# Tuning an antibody Fv against a DUF6362 protein

A proline at the start of a helix sits in the middle of this site on a bacterial DUF6362 domain-containing protein. A loop leads into it, and charged side chains line the helices nearby.

Target sequence: MTQWTPSLVEERLAEAAFVLKRLPEPRRQGYFSVWPEVIHSFADKVGQEPKPMRVIPSPAAISRMEETLSWTVGLDPIDGKIVWLRAYGERWKAICWTVGLQRSAAHEHWLYALCMIAFRLNGRRLNRTLSKRKVIELAGASQR

Starting Fv: VH: QVQLQESGPGLVKPSQTLSLTCSFSGFSPTTTYYLDGWIRQPSGKGLEWLAYISYTGSTSYNPSLKSRLTISKDTSKNQVSLKITSVTAADTAVYFCARVESFGLSYWGQGTLVTVSS VL: DIQMTQSTSSLSASVGDRVTITCRASQRINKFLAWYQQKPGKAVKLLIYYASILHSGVPSRFSGSGSGTDYTLTISSLQQEDFATYFCQQDFGSPETFGQGTKLEIK

This is the structural model for those sequences.
């Protein structure tokens, strides 16, 4: 059984963003029901592809993306927005401007969201009175 | 326990259609996202994926074989089938079915040998 | 297509040796690489996924590393049961492709 870590969650989110950028069209009906508004604006940039060759995502990569899109359902909207902007590769300065937070606060929201996703995937339930910092400490992610 | 079992004809004559079936059992009902697929291995050679069918029924085919392949799924029987038309000796191989749930191929069957011979 | 190249087709080693098997992709695959073990007449077993993560139940003597186009599988102390053919596979781009395999034999 895979033990989910915040780092592994982050890597899967980055893959999902990469796959979304390479889909021929973002018209799969399932995606609209879980598609964050910020990801919709990424889809508008479909014509920008990496060089030297256009890569069509594998069936496995598409399946992983569809699963990963489900992970942010139920997160606080700000946390979900930060997570997907980072997965897309957006710079922290732009993220902070977009969500109206200072760098340290935005970073804490981001790390908290990764930790919460990892705990949920591992089947662990946390006391809902825990602070964001305490959740991050429990995941072992305080410095990274 | 998770099990995949291939079923096939063993011997097929050239130009005929090869039909394979994979039966799935023991998978958790909470598993939502997966692909079921077919991979083959000619004797002493490497592995070659053939086709996948997703949990939604979407299909994907190896482009080099696409015109000859059909993958289908019978959810009531927990079965996935592959057909290969117009077979030749080059289609002689061990055929594996697999289910991919996360990070590549997760579960494989034991394989079934198919020989194409007159 | 993304071609996966295992430059060594056969490798001889002794029990207890450290063994390294390499795999190169024709373009960057962002660590979407798996390693598989196949023994004669047996099903294929997943060893490593996402370049470096051990699949459940795989002995800790197996490890994977790499990024970009270059990836390695390492067996830190070879055991008798490790005789097999080892394949890398990318699942970054369609079609998903396998390396040709590296057969590990005992001296």
């Amino acid at each position: 059984m895979t033990q989910w870590t915040p780092s592994l969650v982050e890597e899967r989110l980055a893959e999902a963003a990469f796959v979304l950028k390479r889909l021929p069209e973002p018209r799969r009906q399932g995606y609209f029901s879980v598609w964050p508004e910020v990801i919709h604006s990424f889809a508008d940039k479909v014509g920008q592809e990496p060089k030297p060759m256009r890569v069509i995502p594998s069936p496995a990569a598409i399946s992983r993306m569809e699963e990963t899109l489900s992970w942010t359902v139920g997160l606080d909207p700000i946390d979900g927005k930060i997570v997907w902007l980072r997965a897309y590769g957006e710079r922290w300065k732009a993220i902070c401007w977009t969500v109206g937070l200072q760098r340290s606060a935005a970073h804490e929201h981001w790390l908290y969201a990764l930790c919460m996703i990892a705990f949920r995937l591992n089947g662990r339930r946390l006391n809902r009175t825990l602070s964001k910092r305490k959740v991050i400490e429990l995941a072992g992610a305080s410095q990274r | 326990q998770v099990q995949l079992q291939e079923s096939g004809p063993g011997l097929v004559k050239p130009s005929q259609t090869l039909s394979l079936t994979c039966s799935f059992s023991g998978f958790s009902p909470t598993t939502t996202y997966y692909l079921d697929g077919w991979i083959r291995q000619p004797s002493g050679k490497g592995l070659e994926w053939l086709a996948y069918i997703s949990y939604t029924g979407s299909t994907s085919y190896n482009p080099s074989l696409k015109s000859r392949l059909t993958i289908s799924k019978d959810t009531s029987k927990n079965q996935v089938s592959l057909k290969i038309t117009s077979v030749t000796a080059a289609d002689t191989a061990v055929y594996f079915c697999a289910r991919v749930e996360s990070f590549g191929l997760s579960y494989w069957g034991q394989g079934t040998l198919v020989t194409v011979s007159s | 297509d993304i071609q996966m190249t295992q430059s060594t087709s056969s490798l001889s080693a002794s029990v207890g040796d450290r063994v390294t098997i390499t795999c190169r992709a024709s373009q960057r695959i962002n660590k979407f690489l798996a390693w598989y073990q196949q023994k004669p007449g047996k099903a294929v077993k997943l060893l490593i996924y996402y370049a470096s993560i051990l699949h459940s139940g795989v002995p800790s003597r197996f490890s994977g590393s790499g990024s970009g186009t270059d990836y390695t599988l390492t067996i830190s102390s070879l055991q008798q049961e490790d005789f097999a053919t080892y394949f890398c596979q990318q699942d970054f781009g369609s079609p998903e492709t396998f390396g040709q395999g590296t057969k590990l034999e005992i001296k």

All structures and binding outcomes here are computational estimates, and none has been measured. Numbering is sequential along each chain. Binder residues are marked heavy-chain or light-chain, and unmarked residues, such as that proline, Pro59, belong to the target. Each variant is compared with its parent, the best design so far.

## Light-chain glutamate 96 to histidine

What happens when this CDR-L3 acid becomes a ring?

Predicted affinity is much lower, and the parent stays. Light-chain Glu96 hydrogen-bonds to Ser58 and the backbone of Ala60. The variant cannot be placed reliably, but a carboxylate probably suits the exposed backbone NH groups at a helix start better than histidine does.

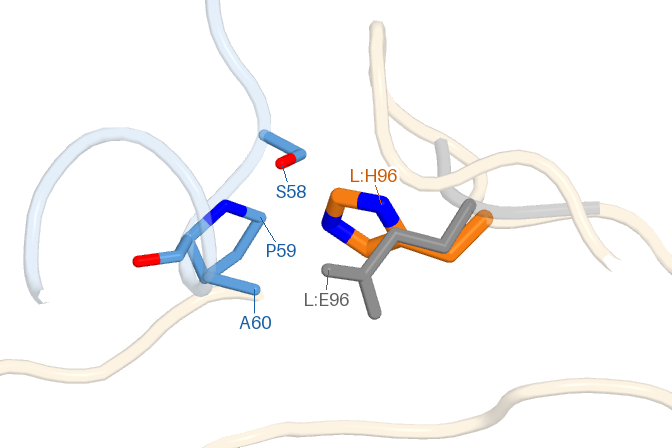
Light-chain glutamate 96 to histidine, overlaid on the parent's pose, with the old side chain gray, the new one orange, and target Ser58, Pro59 and Ala60 blue. Only one of the repeated predictions is pictured each time, with dashes for its possible hydrogen bonds; a bond that most other predictions lack is treated as absent in the text.

## Light-chain phenylalanine 92 to serine

How does a small polar residue compare with an aromatic one in CDR-L3?

It gives lower predicted affinity and is dropped. Serine keeps the backbone hydrogen bond to Ser58 but loses the ring's packing against Phe18 and Val55, which suggests that covering this hydrophobic patch matters.

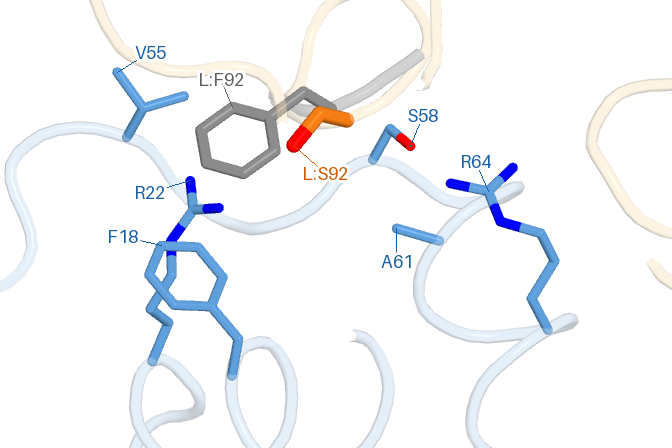
Light-chain phenylalanine 92 to serine, near Phe18, Val55 and Ser58.

## Heavy-chain leucine 35 to glutamate, light-chain tyrosine 49 to valine

What follows from adding charge to CDR-H1 while shrinking a framework residue?

The pair is discarded, with far lower predicted affinity. In the parent, heavy-chain Leu35 rests against Pro59, Ala60 and Ser63, and light-chain Tyr49 hydrogen-bonds to Thr2. Burying a charge or losing that bond could be responsible, but no dependable structure emerges.

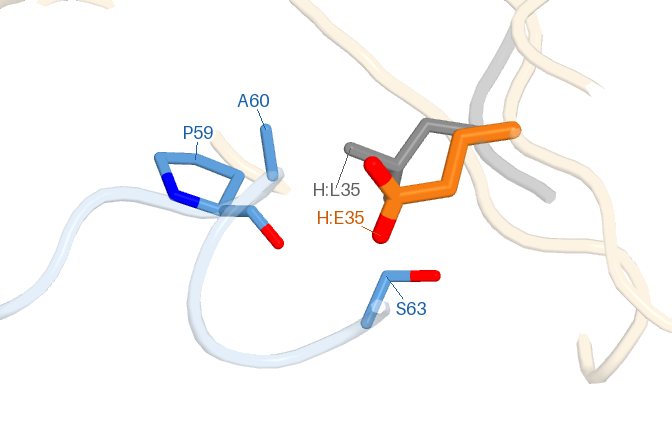
Heavy-chain leucine 35 to glutamate, overlaid on the parent's pose beside Pro59, Ala60 and Ser63.

## Light-chain serine 56 to threonine

What does an extra methyl group do in CDR-L2?

Predicted affinity is essentially unchanged, so the parent remains. Serine hydrogen-bonds to the backbone of Met1, whereas threonine only grazes that residue. This bond to the target's terminus appears to contribute little.

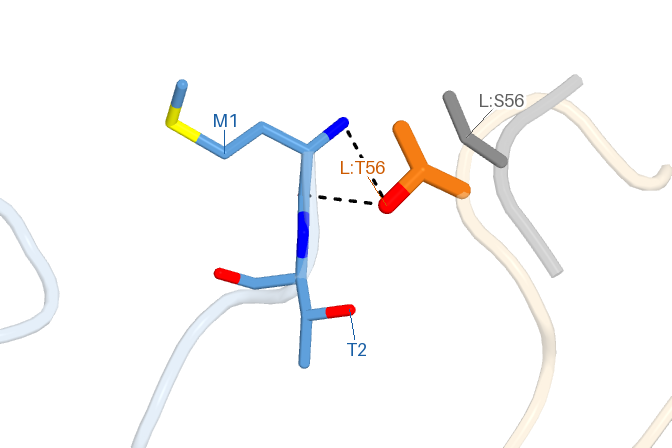
Light-chain serine 56 to threonine, near Met1 and Thr2.

## Heavy-chain tyrosine 33 to valine and leucine 35 to asparagine

How does CDR-H1 fare with one residue smaller and another more polar?

Predicted affinity falls sharply, and neither substitution is kept. The parent's tyrosine lies against Glu66 and Glu67, and its leucine covers Pro59, Ala60 and Ser63. Both substitutions plausibly weaken packing along this helix, although the variant's placement is uncertain.

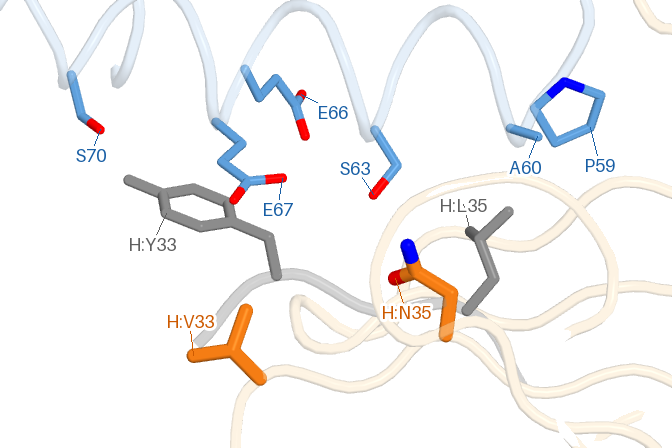
Heavy-chain tyrosine 33 to valine and leucine 35 to asparagine, overlaid on the parent's pose near Pro59, Ser63, Glu66 and Glu67.

## Heavy-chain serine 102 to threonine

What does an extra methyl group do in CDR-H3?

Predicted affinity is higher, and this variant becomes the parent. Serine only brushes Arg12 and Glu67, while threonine packs against Trp4 and hydrogen-bonds to Glu67. Its branch may both add nonpolar contact and orient the hydroxyl.

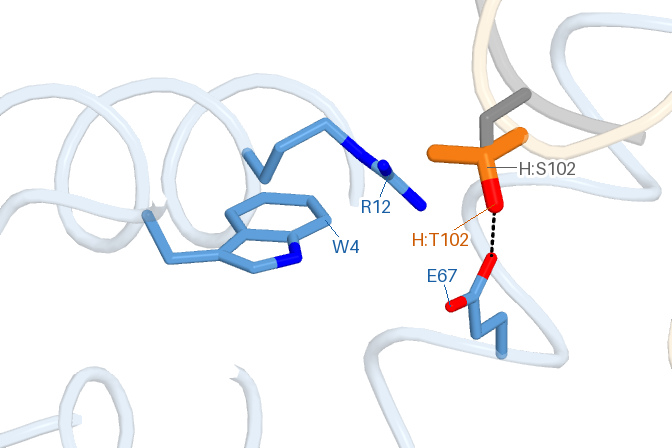
Heavy-chain serine 102 to threonine, near Trp4, Arg12 and Glu67.

## Heavy-chain threonine 102 to asparagine, light-chain phenylalanine 92 to valine

What comes of an amide in CDR-H3 with a smaller hydrophobic residue in CDR-L3?

Together they lower predicted affinity, leaving the parent in place. Asparagine gives up the Trp4 packing and the Glu67 bond. Valine retains the backbone bond to Ser58 but loses Phe18. Either substitution could account for the decline.

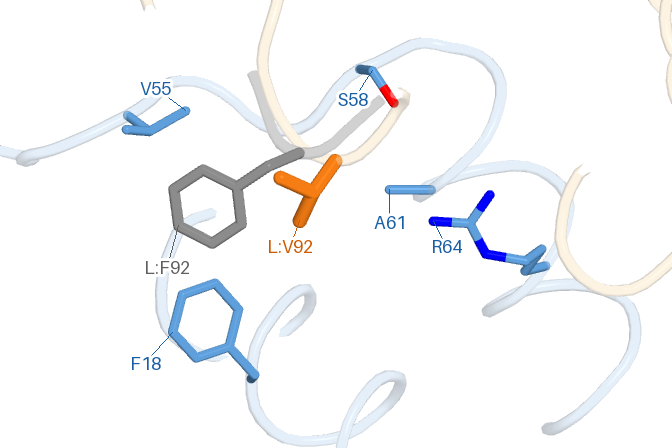
Light-chain phenylalanine 92 to valine, near Phe18, Val55 and Ser58.

## Heavy-chain leucine 35 to phenylalanine

How does a larger hydrophobic residue fare here?

Much lower predicted affinity results, so leucine stays. The model finds no convincing arrangement for the variant. The space that leucine fills against Pro59, Ala60 and Ser63 may be too tight for a rigid ring.

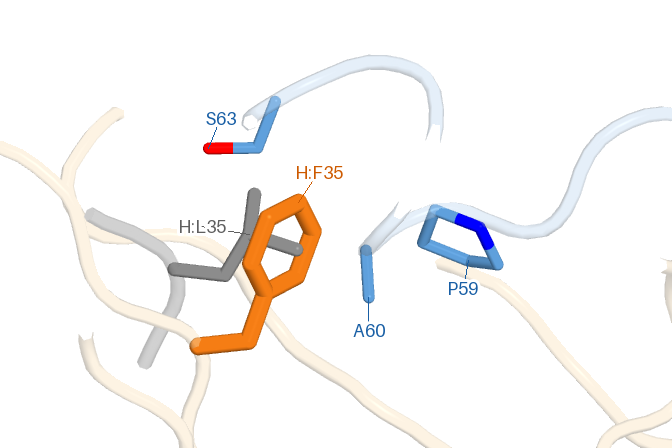
Heavy-chain leucine 35 to phenylalanine, near Pro59, Ala60 and Ser63.

## Heavy-chain tyrosine 33 to phenylalanine, light-chain serine 94 to phenylalanine

What is the effect of a new phenylalanine in each chain?

Predicted affinity stays about level, and the parent is retained. Heavy-chain Phe33 still meets Glu66 and Glu67 and adds Ser70. Light-chain Phe94 preserves the backbone bond to Ile56 and adds packing against Ile56 and Pro59. Among other shifts, however, heavy-chain Trp49 and heavy-chain Ser60 lose Pro59, so gains and losses may cancel.

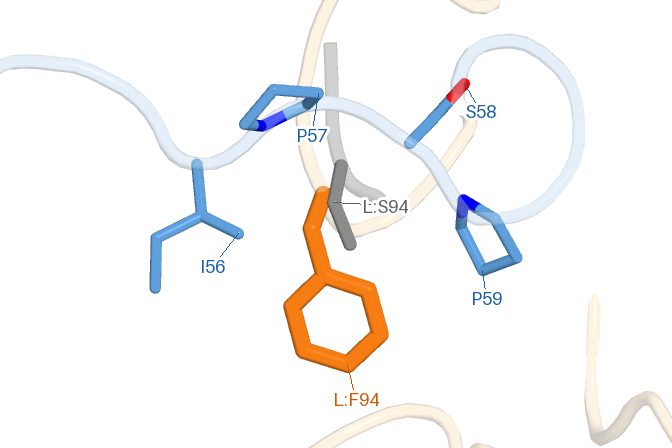
Light-chain serine 94 to phenylalanine, near Ile56, Pro57, Ser58 and Pro59.

## Heavy-chain serine 60 to glycine, light-chain aspartate 91 to leucine

What if CDR-H2 takes a glycine and a CDR-L3 acid turns nonpolar?

Predicted affinity is far lower, and both are dropped. The parent's serine touches Pro59, while its aspartate sits against Ala60 and forms a salt bridge with Arg64. Losing that charge pair is a plausible cause, but the substitutions are not tested separately and the variant's contacts are unresolved.

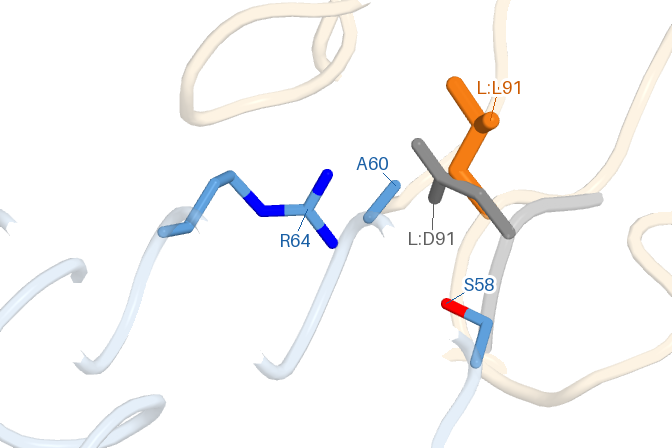
Light-chain aspartate 91 to leucine, overlaid on the parent's pose beside Ser58, Ala60 and Arg64.

## Heavy-chain tyrosine 34 to histidine

How does a smaller, more polar ring perform in CDR-H1?

There is little change in predicted affinity, and tyrosine stays. Either ring makes only glancing contact with Ser63, consistent with a minor role at the interface.

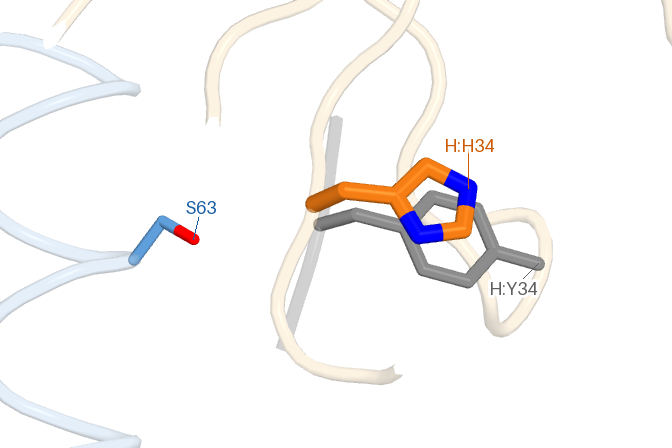
Heavy-chain tyrosine 34 to histidine, near Ser63.

## Heavy-chain leucine 35 to threonine

What about a shorter side chain bearing a hydroxyl?

It lowers predicted affinity greatly and is not kept. No reliable complex is obtained, but threonine probably cannot reproduce leucine's cover over Pro59, Ala60 and Ser63. With larger, polar and charged replacements all faring poorly, both shape and hydrophobicity seem to matter.

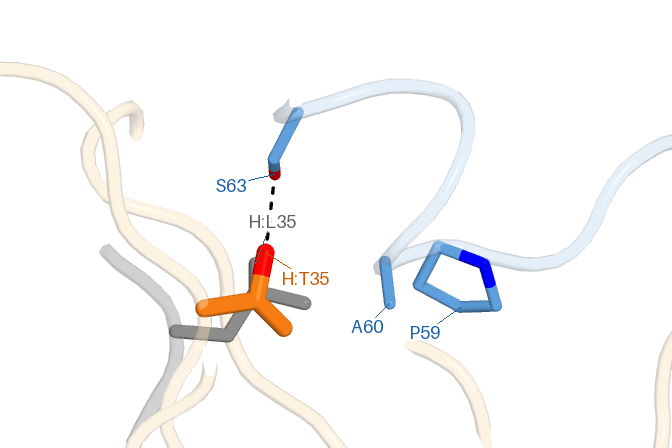
Heavy-chain leucine 35 to threonine, near Pro59, Ala60 and Ser63.

## Heavy-chain tyrosine 33 to phenylalanine, light-chain lysine 31 to isoleucine

What happens when CDR-H1 and CDR-L1 both become less polar?

The pair has higher predicted affinity and is carried forward. Phenylalanine keeps the packing against Glu66 and Glu67. Light-chain Lys31, salt-bridged to Glu11 in the starting design, has no stable contact in this parent, whereas isoleucine packs against Glu11. Light-chain Tyr50 also switches its hydrogen bond from Glu11 to Arg12. The new packing may help, but neither substitution is tested alone.

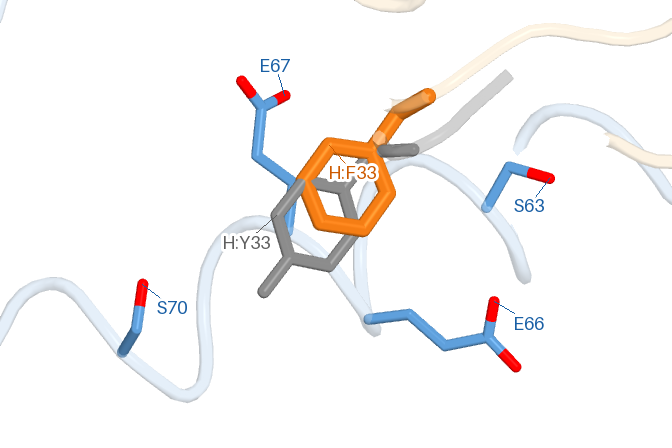
Heavy-chain tyrosine 33 to phenylalanine, near Ser63, Glu66, Glu67 and Ser70.

## Heavy-chain valine 100 to arginine

How does a long, positive side chain fare in CDR-H3?

Predicted affinity rises, making this the new parent. Valine has no lasting contact with the target, while arginine reaches Ala60. Heavy-chain Thr102 gains a backbone hydrogen bond to Arg64, and light-chain Glu96 regains its bond to the Ala60 backbone. These gains apparently outweigh placing a positive charge close to Arg64.

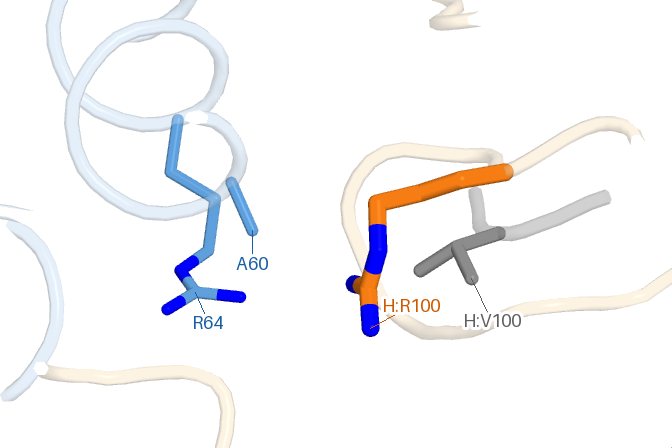
Heavy-chain valine 100 to arginine, near Ala60 and Arg64.

## Light-chain glutamate 96 to valine

What does a short nonpolar residue do at this CDR-L3 position?

Predicted affinity is lower, so glutamate stays. Valine merely skims Ser58 and Pro59 and loses the bond to the Ala60 backbone. As with histidine, the result suggests a preference for a carboxylate at the helix start.

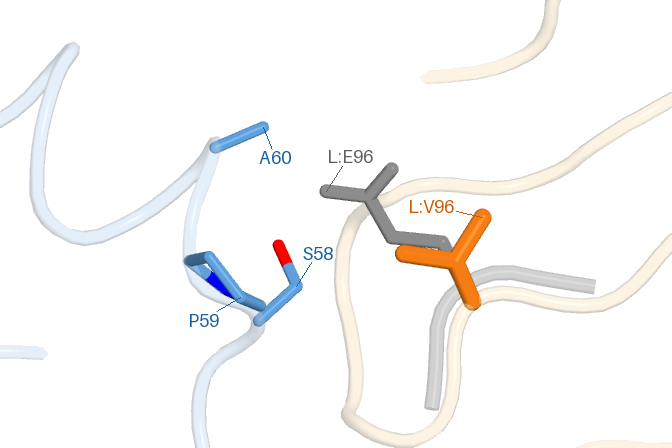
Light-chain glutamate 96 to valine, near Ser58, Pro59 and Ala60.

## The substitutions carried forward

The best design combines heavy-chain Phe33, Arg100 and Thr102 with light-chain Ile31. Its predicted affinity is far higher than the starting design's, and its interface is modelled with confidence.

Final Fv: VH: QVQLQESGPGLVKPSQTLSLTCSFSGFSPTTTFYLDGWIRQPSGKGLEWLAYISYTGSTSYNPSLKSRLTISKDTSKNQVSLKITSVTAADTAVYFCARRETFGLSYWGQGTLVTVSS VL: DIQMTQSTSSLSASVGDRVTITCRASQRINIFLAWYQQKPGKAVKLLIYYASILHSGVPSRFSGSGSGTDYTLTISSLQQEDFATYFCQQDFGSPETFGQGTKLEIK

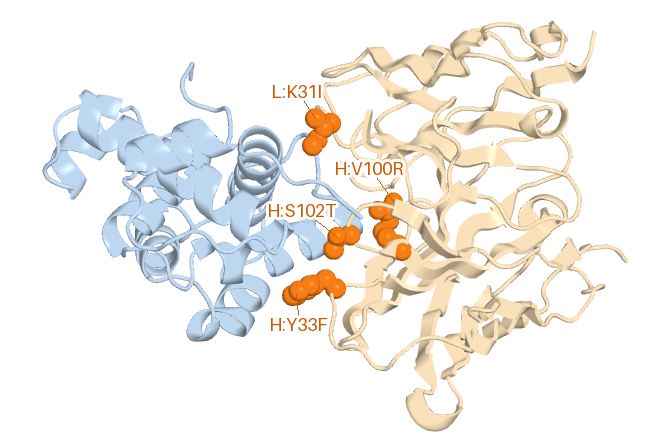
The whole final complex, with the target pale blue, the binder pale orange and the substituted side chains as orange spheres.

The predictions favor a close fit around the target's Ser58 to Arg64 stretch. That means leucine at heavy-chain 35 against Pro59, glutamate at light-chain 96 facing the Ala60 backbone, and probably aspartate at light-chain 91 paired with Arg64. They also favor an aromatic ring at light-chain 92 over Phe18 and Val55, threonine at heavy-chain 102, and arginine's reach at heavy-chain 100. Nonpolar heavy-chain Phe33 and light-chain Ile31, which lie against target glutamates, are favored as a pair.

The changes to avoid, by the same predictions, are making heavy-chain 35 bulkier or more polar, shrinking light-chain 92, and removing the CDR-L3 acids.